# A nanobody interface on an MmcQ-like protein

The target is an MmcQ-like protein, or possibly one domain of it. The site considered here spans several strands, their neighbouring loops and a short stretch of helix.

Target sequence: MPDAEDVRRIALSLPDTTEKVAWSMPTFRVAGKMFATLPEDETSIAVRCPKEERDELALAEPEKFWIAGHEAQFAWVRVRLAALEDEGELRDILADSWRQAAPPRLLEAHPRLGLPPEEARSGRSPRP

Starting nanobody (VHH) sequence: EVQLVESGGGLVQPGGSLRLSCAASGSTISDYSTAWYRQAPGKGRELVAGILDEDFILYADSVKGRFTISRDNAKNTLYLQMNSLRPEDTAVYYCAFEPNDDDSPEDLRYWGQGTLVTVSS

In silico complex, binder last:
Amino acid sequence: MPDAEDVRRIALSLPDTTEKVAWSMPTFRVAGKMFATLPEDETSIAVRCPKEERDELALAEPEKFWIAGHEAQFAWVRVRLAALEDEGELRDILADSWRQAAPPRLLEAHPRLGLPPEEARSGRSPRP
Amino acid sequence: EVQLVESGGGLVQPGGSLRLSCAASGSTISDYSTAWYRQAPGKGRELVAGILDEDFILYADSVKGRFTISRDNAKNTLYLQMNSLRPEDTAVYYCAFEPNDDDSPEDLRYWGQGTLVTVSS
Repeated sequence: MPDAEDVRRIALSLPDTTEKVAWSMPTFRVAGKMFATLPEDETSIAVRCPKEERDELALAEPEKFWIAGHEAQFAWVRVRLAALEDEGELRDILADSWRQAAPPRLLEAHPRLGLPPEEARSGRSPRP
Repeated sequence: EVQLVESGGGLVQPGGSLRLSCAASGSTISDYSTAWYRQAPGKGRELVAGILDEDFILYADSVKGRFTISRDNAKNTLYLQMNSLRPEDTAVYYCAFEPNDDDSPEDLRYWGQGTLVTVSS
């Protein structure tokens, strides 16, 4: 099961990604734009997720995904780390969020980062 | 030379409402994480509400459901709508801007002068 050290390691491995503590909470940013947070209790993360997809995830897998009440109007989803199967799932979630925040130059330099495998089925991750 | 000016404080009865404004100059508000803090007499300064980047919002538990933070990028202004005010909300309220970019010192923040909110019968 992934933990907070895995979150930091994997997030910081993404291109042009830095960590900045804001209001005592680690935030992870690509070229200055936030794509993930690690709350102080270290049991969950928040990542970018389009509202429609977020609502579907929270309905289908509520043990893994949920929506904090004050965040409902914004495109963020909470992810429970203990519910993740492995580091690969964590990496996919973080990379998908990174892609939503990354500037065009990084998307062009890393065209497949944050996308599902080429053989992915319907319902692919959001494009930039 | 970021300058922040708060307004909208005053005396209000319990249960009342106030709307605070923080007008910024010398900066573009969307380049900052922005927040309201308050400091009651004899206490430390505490976070009330914040907007990280454009779209990640935090509230102190004591104000959830009663206060709403927002901002208007075109007016370069941060707001705090305070409803259902209680005597324990009495404090000087400050706005704070912290640069989003990685080049700034980690603890760099710009503060306003504060606006007094008094909630009393």

Numbering runs sequentially along each chain, not by an antibody scheme. The target site mixes aromatic residues (W23, F74, W76), methionines (M25, M34) and basic residues (K20, R29, K33, R48). Below, target residues are always labelled as such, and all others belong to the binder. Each trial mutates the parent sequence, meaning the best design so far. All structures and effects on binding are computed predictions, not laboratory measurements.

## The CDR2 face

Trial 1, F56L, lowers predicted affinity. F56 in CDR2 rests against target M25, M34, T37, A46, E71 and W76, a largely nonpolar patch. The variant cannot be placed reliably, so its contacts are unknown, but leucine probably covers less of this patch than a flat ring does.

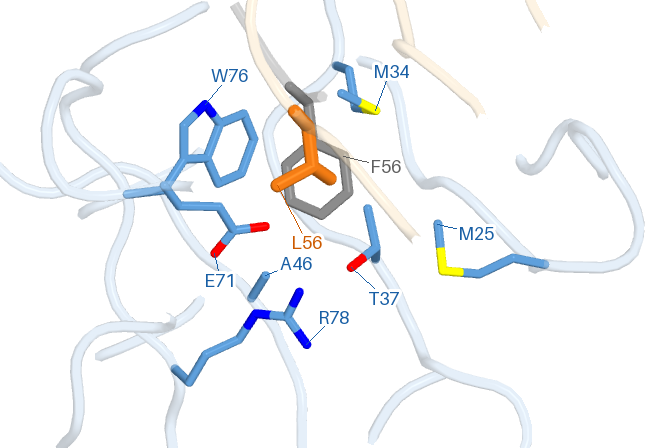
F56L beside target M25, M34, T37, A46, E71 and W76, with the old side chain gray, the new one orange and target residues blue. Only one of the repeated predictions is pictured each time, with dashes for its possible hydrogen bonds; some don't hold up in repeat predictions, and the text doesn't count them.

In trial 2, F56I is predicted to bind far more weakly. Its position on the target is also uncertain. Leucine and isoleucine are both hydrophobic, so the patch around target M34 and W76 seems to need phenylalanine's size or shape as well.

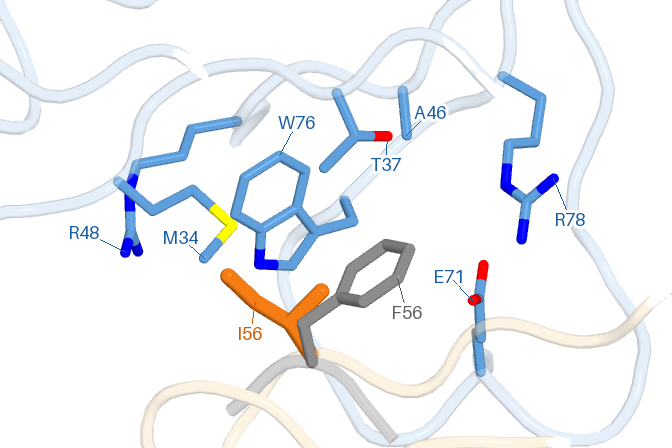
F56I with target M34, T37, A46, E71 and W76.

Trial 3 makes D55K+I57L, and predicted affinity is much lower. D55 forms a salt bridge with target R48, and both D55 and I57 touch target F74. Their backbones hydrogen-bond to target W76 and H70, respectively. No dependable complex emerges for the variant. Repulsion between lysine and arginine is plausible, although the mutations are not separated.

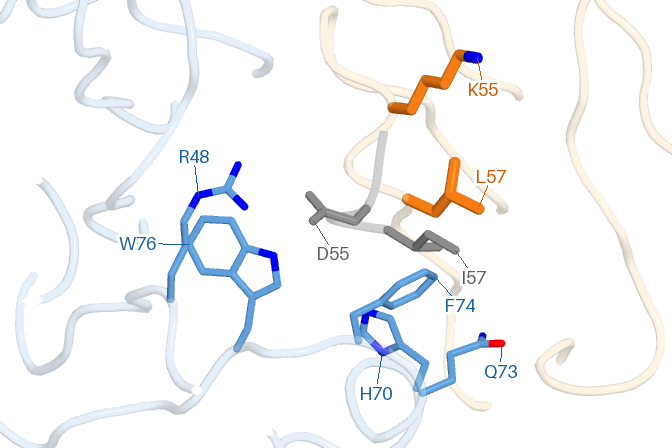
D55K+I57L with target R48, H70, F74 and W76.

With L52R+L58Y in trial 4, predicted binding is far weaker. Both leucines lie against target W23, with L52 also reaching target A22 and M34, and L58 reaching target M25. The new contacts are unresolved. This nonpolar surface may resist arginine's charge, tyrosine's bulk or both. The starting design remains the parent sequence.

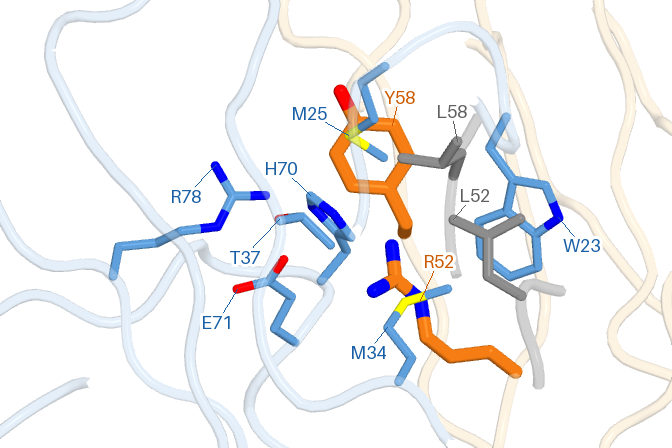
L52R+L58Y with target W23, M25, M34 and H70.

## CDR3 beside target W23

Trial 5 introduces E98Q, and predicted affinity is higher. E98 in CDR3 only grazes target K20 and V21, whereas Q98 hydrogen-bonds to the backbone of target V21 and sits against target A22 and W23. Glutamine is similar in size to glutamate, but its neutral amide can donate a hydrogen bond, which probably suits this spot.

Elsewhere, L52 gains contact with target M25, A96 meets target W23, and D102 bonds to the backbone of target G32, while D53 loses its salt bridge to target R29. E98Q is carried into the parent sequence.

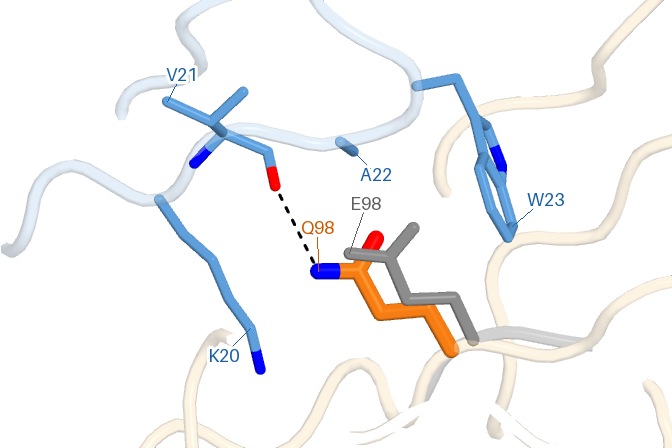
E98Q with target K20, V21, A22 and W23.

## Along the CDR2 loop

E54K, in trial 6, gives much lower predicted affinity. E54 forms a salt bridge with target K33. The variant has no trustworthy placement, but the reversal would turn an attractive pair into neighbouring positive charges.

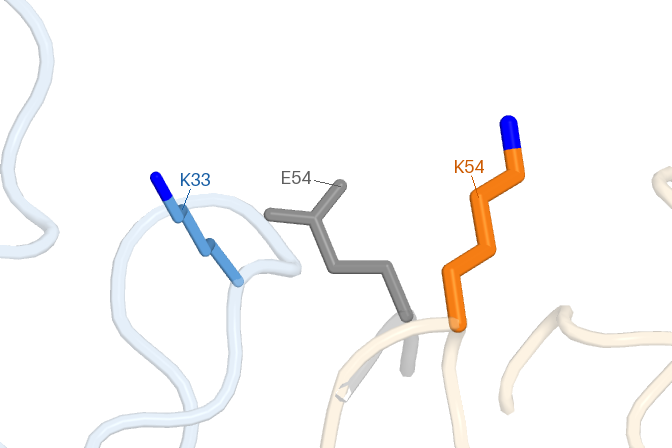
E54K with target K33.

In trial 7, L52N is expected to bind far more weakly. L52 nestles among target A22, W23, M25 and M34, and where asparagine would sit is uncertain. Because the two side chains are similar in size, polarity is the likelier problem: burying an amide is costly without hydrogen-bond partners.

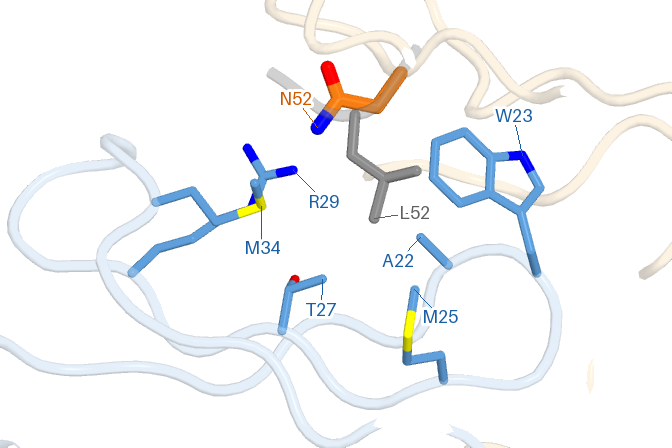
L52N with target A22, W23, M25 and M34.

Trial 8 tests I51P, and predicted affinity falls. I51 scarcely reaches target W23, while P51 makes a backbone hydrogen bond to it. Other contacts appear, including a bond from the L52 backbone to target R29. However, L52 loses its packing against target W23 and M25, and D55 leaves target F74. Proline's constrained backbone may shift its neighbours at a cost the new bonds cannot repay.

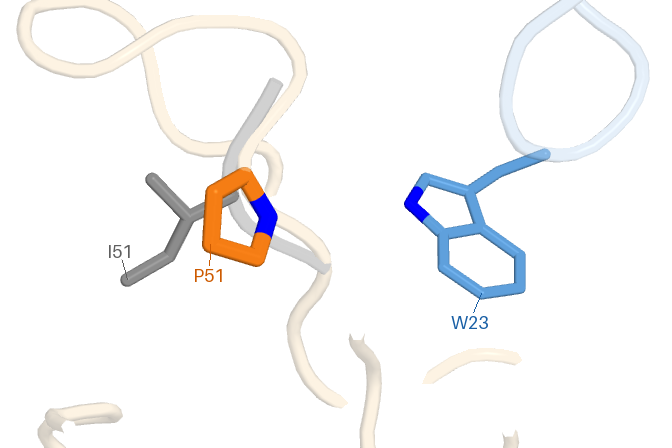
I51P with target W23.

For L52G+F56I in trial 9, predicted affinity is far lower. Glycine removes the side chain lying among target A22, W23, M25 and M34, while isoleucine replaces the ring against target W76. No reliable arrangement is found. F56I was already very damaging alone, so glycine's share is unknown.

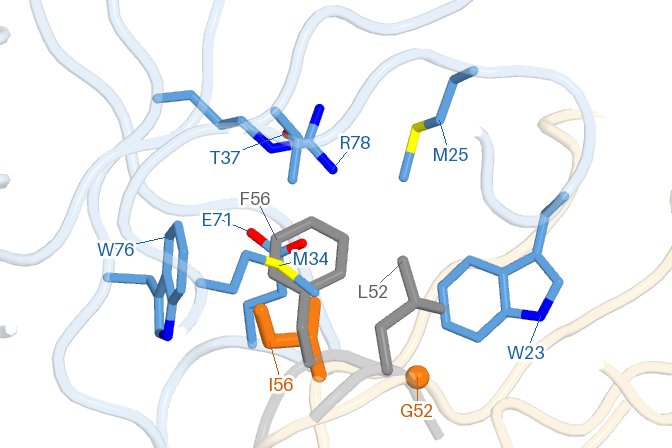
L52G+F56I with target W23, M25, M34 and W76.

## Around target W23 and R48

Trial 10, A96F, weakens predicted binding. A96, at the base of CDR3, sits against target W23, yet the larger phenylalanine hardly touches it. Q98 loses its bond to target V21, L52 leaves target M25, and D53 switches its salt bridge from target R48 to target R29. Although L58 gains contact with target W23, the added bulk appears to disturb the fit.

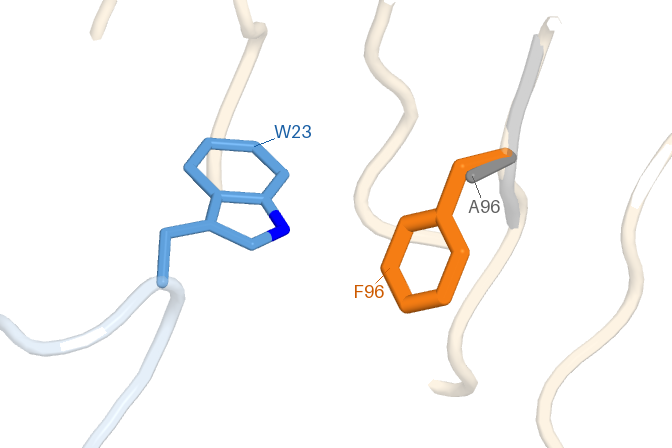
A96F with target W23, the old binder laid onto the new pose.

Predicted affinity drops sharply with D55I in trial 11. D55 pairs with target R48, touches target F74 and hydrogen-bonds to target W76. Isoleucine offers only packing, against target M34, R48 and W76. D53 also loses its salt bridge to target R48, and N100 its bond to target R29. Nonpolar contact seems a poor substitute for charge pairing here.

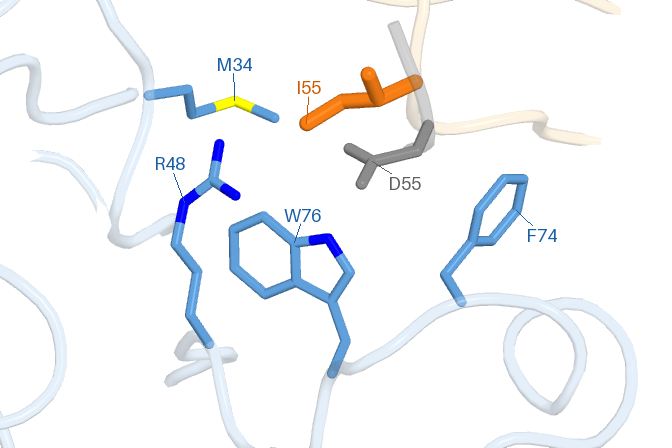
D55I with target M34, R48, F74 and W76.

Trial 12 places T34Y in CDR1, and the variant is predicted to bind more weakly. Both residues make a backbone hydrogen bond to target W23, so the local contact does not explain the result. The effect may be indirect, since L52 loses target M25 and D102 loses its bond to target G32.

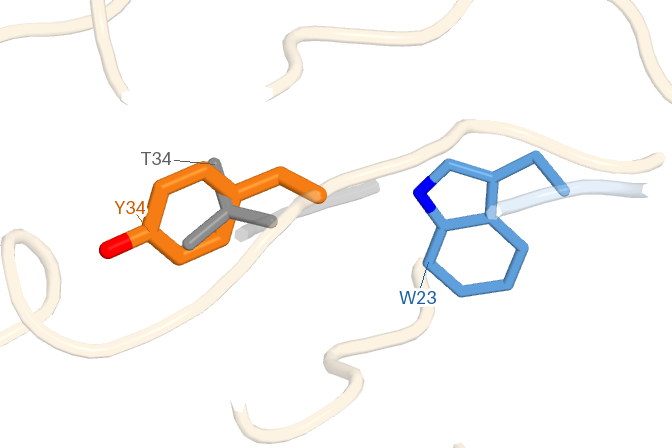
T34Y with target W23.

In trial 13, D53E+F56G has much lower predicted affinity. D53 touches target M34, bonds to its backbone and pairs with target R48. Glutamate keeps the charge but lengthens the reach, while glycine removes the ring beside target M34 and W76. The modelled complex is too uncertain to interpret. Earlier trials suggest that losing F56 could suffice, leaving the effect of D53E open.

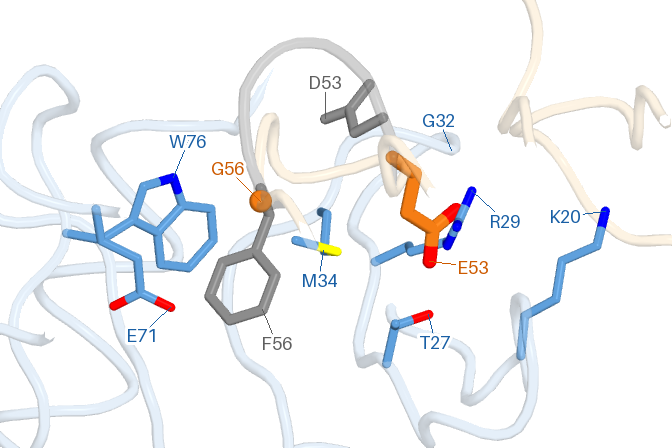
D53E+F56G with target R29, M34, E71 and W76, the variant laid onto the earlier design's pose.

## The margins of CDR2 and CDR3

Trial 14, I51R+F97Y, leaves predicted affinity about the same. Both positions merely brush target W23 before and after, and R51 also skims target F74. L52 gains a backbone bond to target R29 as D102 loses its bond to target G32. These positions may be tolerant, or the effects may cancel. Neither mutation is kept.

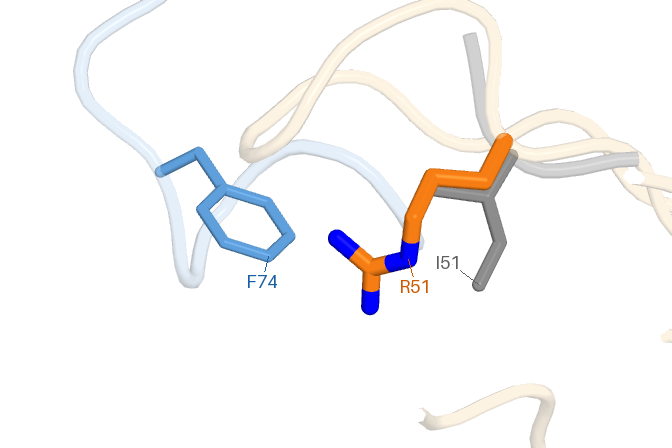
I51R with target F74.

With I51F in trial 15, the design is predicted to bind more tightly. A marginal contact with target W23 becomes a backbone hydrogen bond, and L52 gains packing against target T27. Proline made that bond too, so it cannot be the whole explanation. Phenylalanine may help by positioning the loop while preserving the packing of L52. I51F joins E98Q in the parent sequence.

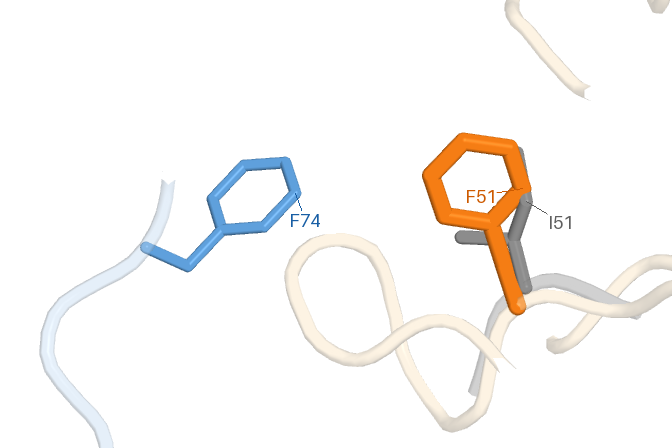
I51F with target F74.

Trial 16 combines L58I+D102A, and predicted affinity is higher. L58 rests against target M25, whereas I58 only skirts target W23, M25 and H70. D102 hydrogen-bonds to target T18 and the backbone of target G32, whereas A102 simply leans on target T18.

Backbone bonds form from L52 to target R29 and from S104 to target K20, replacing those from N100 and P99, and I57 loses packing against target H70. The loops may settle more favourably, but the contacts give no clear reason, and neither mutation can be credited alone. Both are kept.

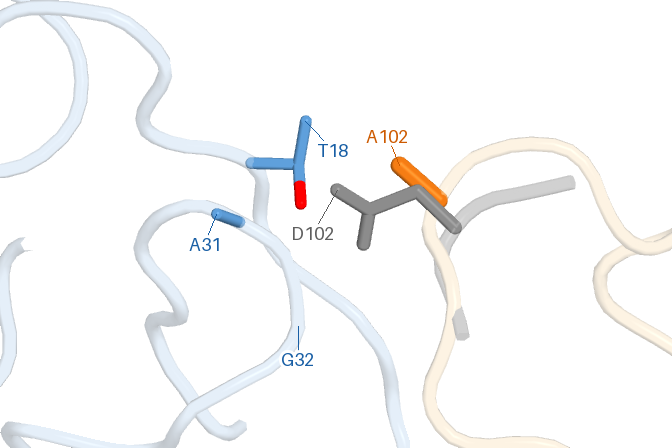
D102A with target T18, A31 and G32.

## The whole interface

The best design overall carries I51F+L58I+E98Q+D102A. Its interface is modelled with confidence, and its predicted affinity is far higher than that of the starting design.

Final sequence: EVQLVESGGGLVQPGGSLRLSCAASGSTISDYSTAWYRQAPGKGRELVAGFLDEDFIIYADSVKGRFTISRDNAKNTLYLQMNSLRPEDTAVYYCAFQPNDADSPEDLRYWGQGTLVTVSS

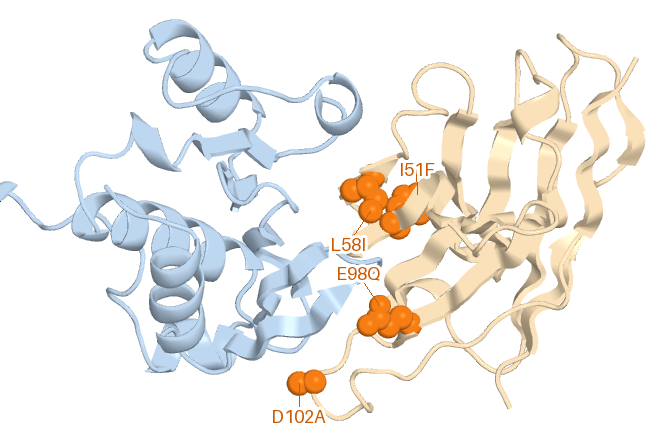
The final complex, with the target pale blue, the binder pale orange and side chains that differ from the start as orange spheres.

The predictions favor a nonpolar CDR2 core flanked by acids. Leucine at 52 fits among target A22, W23, M25 and M34, and phenylalanine at 56 covers the patch around target M34 and W76. D53 and D55 pair with target R48, while E54 suits nearby target K33.

Target W23 is surrounded by binder residues, including S33, A35, framework Y37 and L47, and CDR3. Here the predictions favor a small side chain at 96 and a neutral hydrogen-bond donor, glutamine, at 98. At the margins they favor phenylalanine at 51, and I58 together with A102.

The changes to avoid, on these predictions, are polar residues at 52, loss of the ring at 56, removal or reversal of the negative charge at 54 or 55, proline at 51, and bulky aromatics at 34 or 96.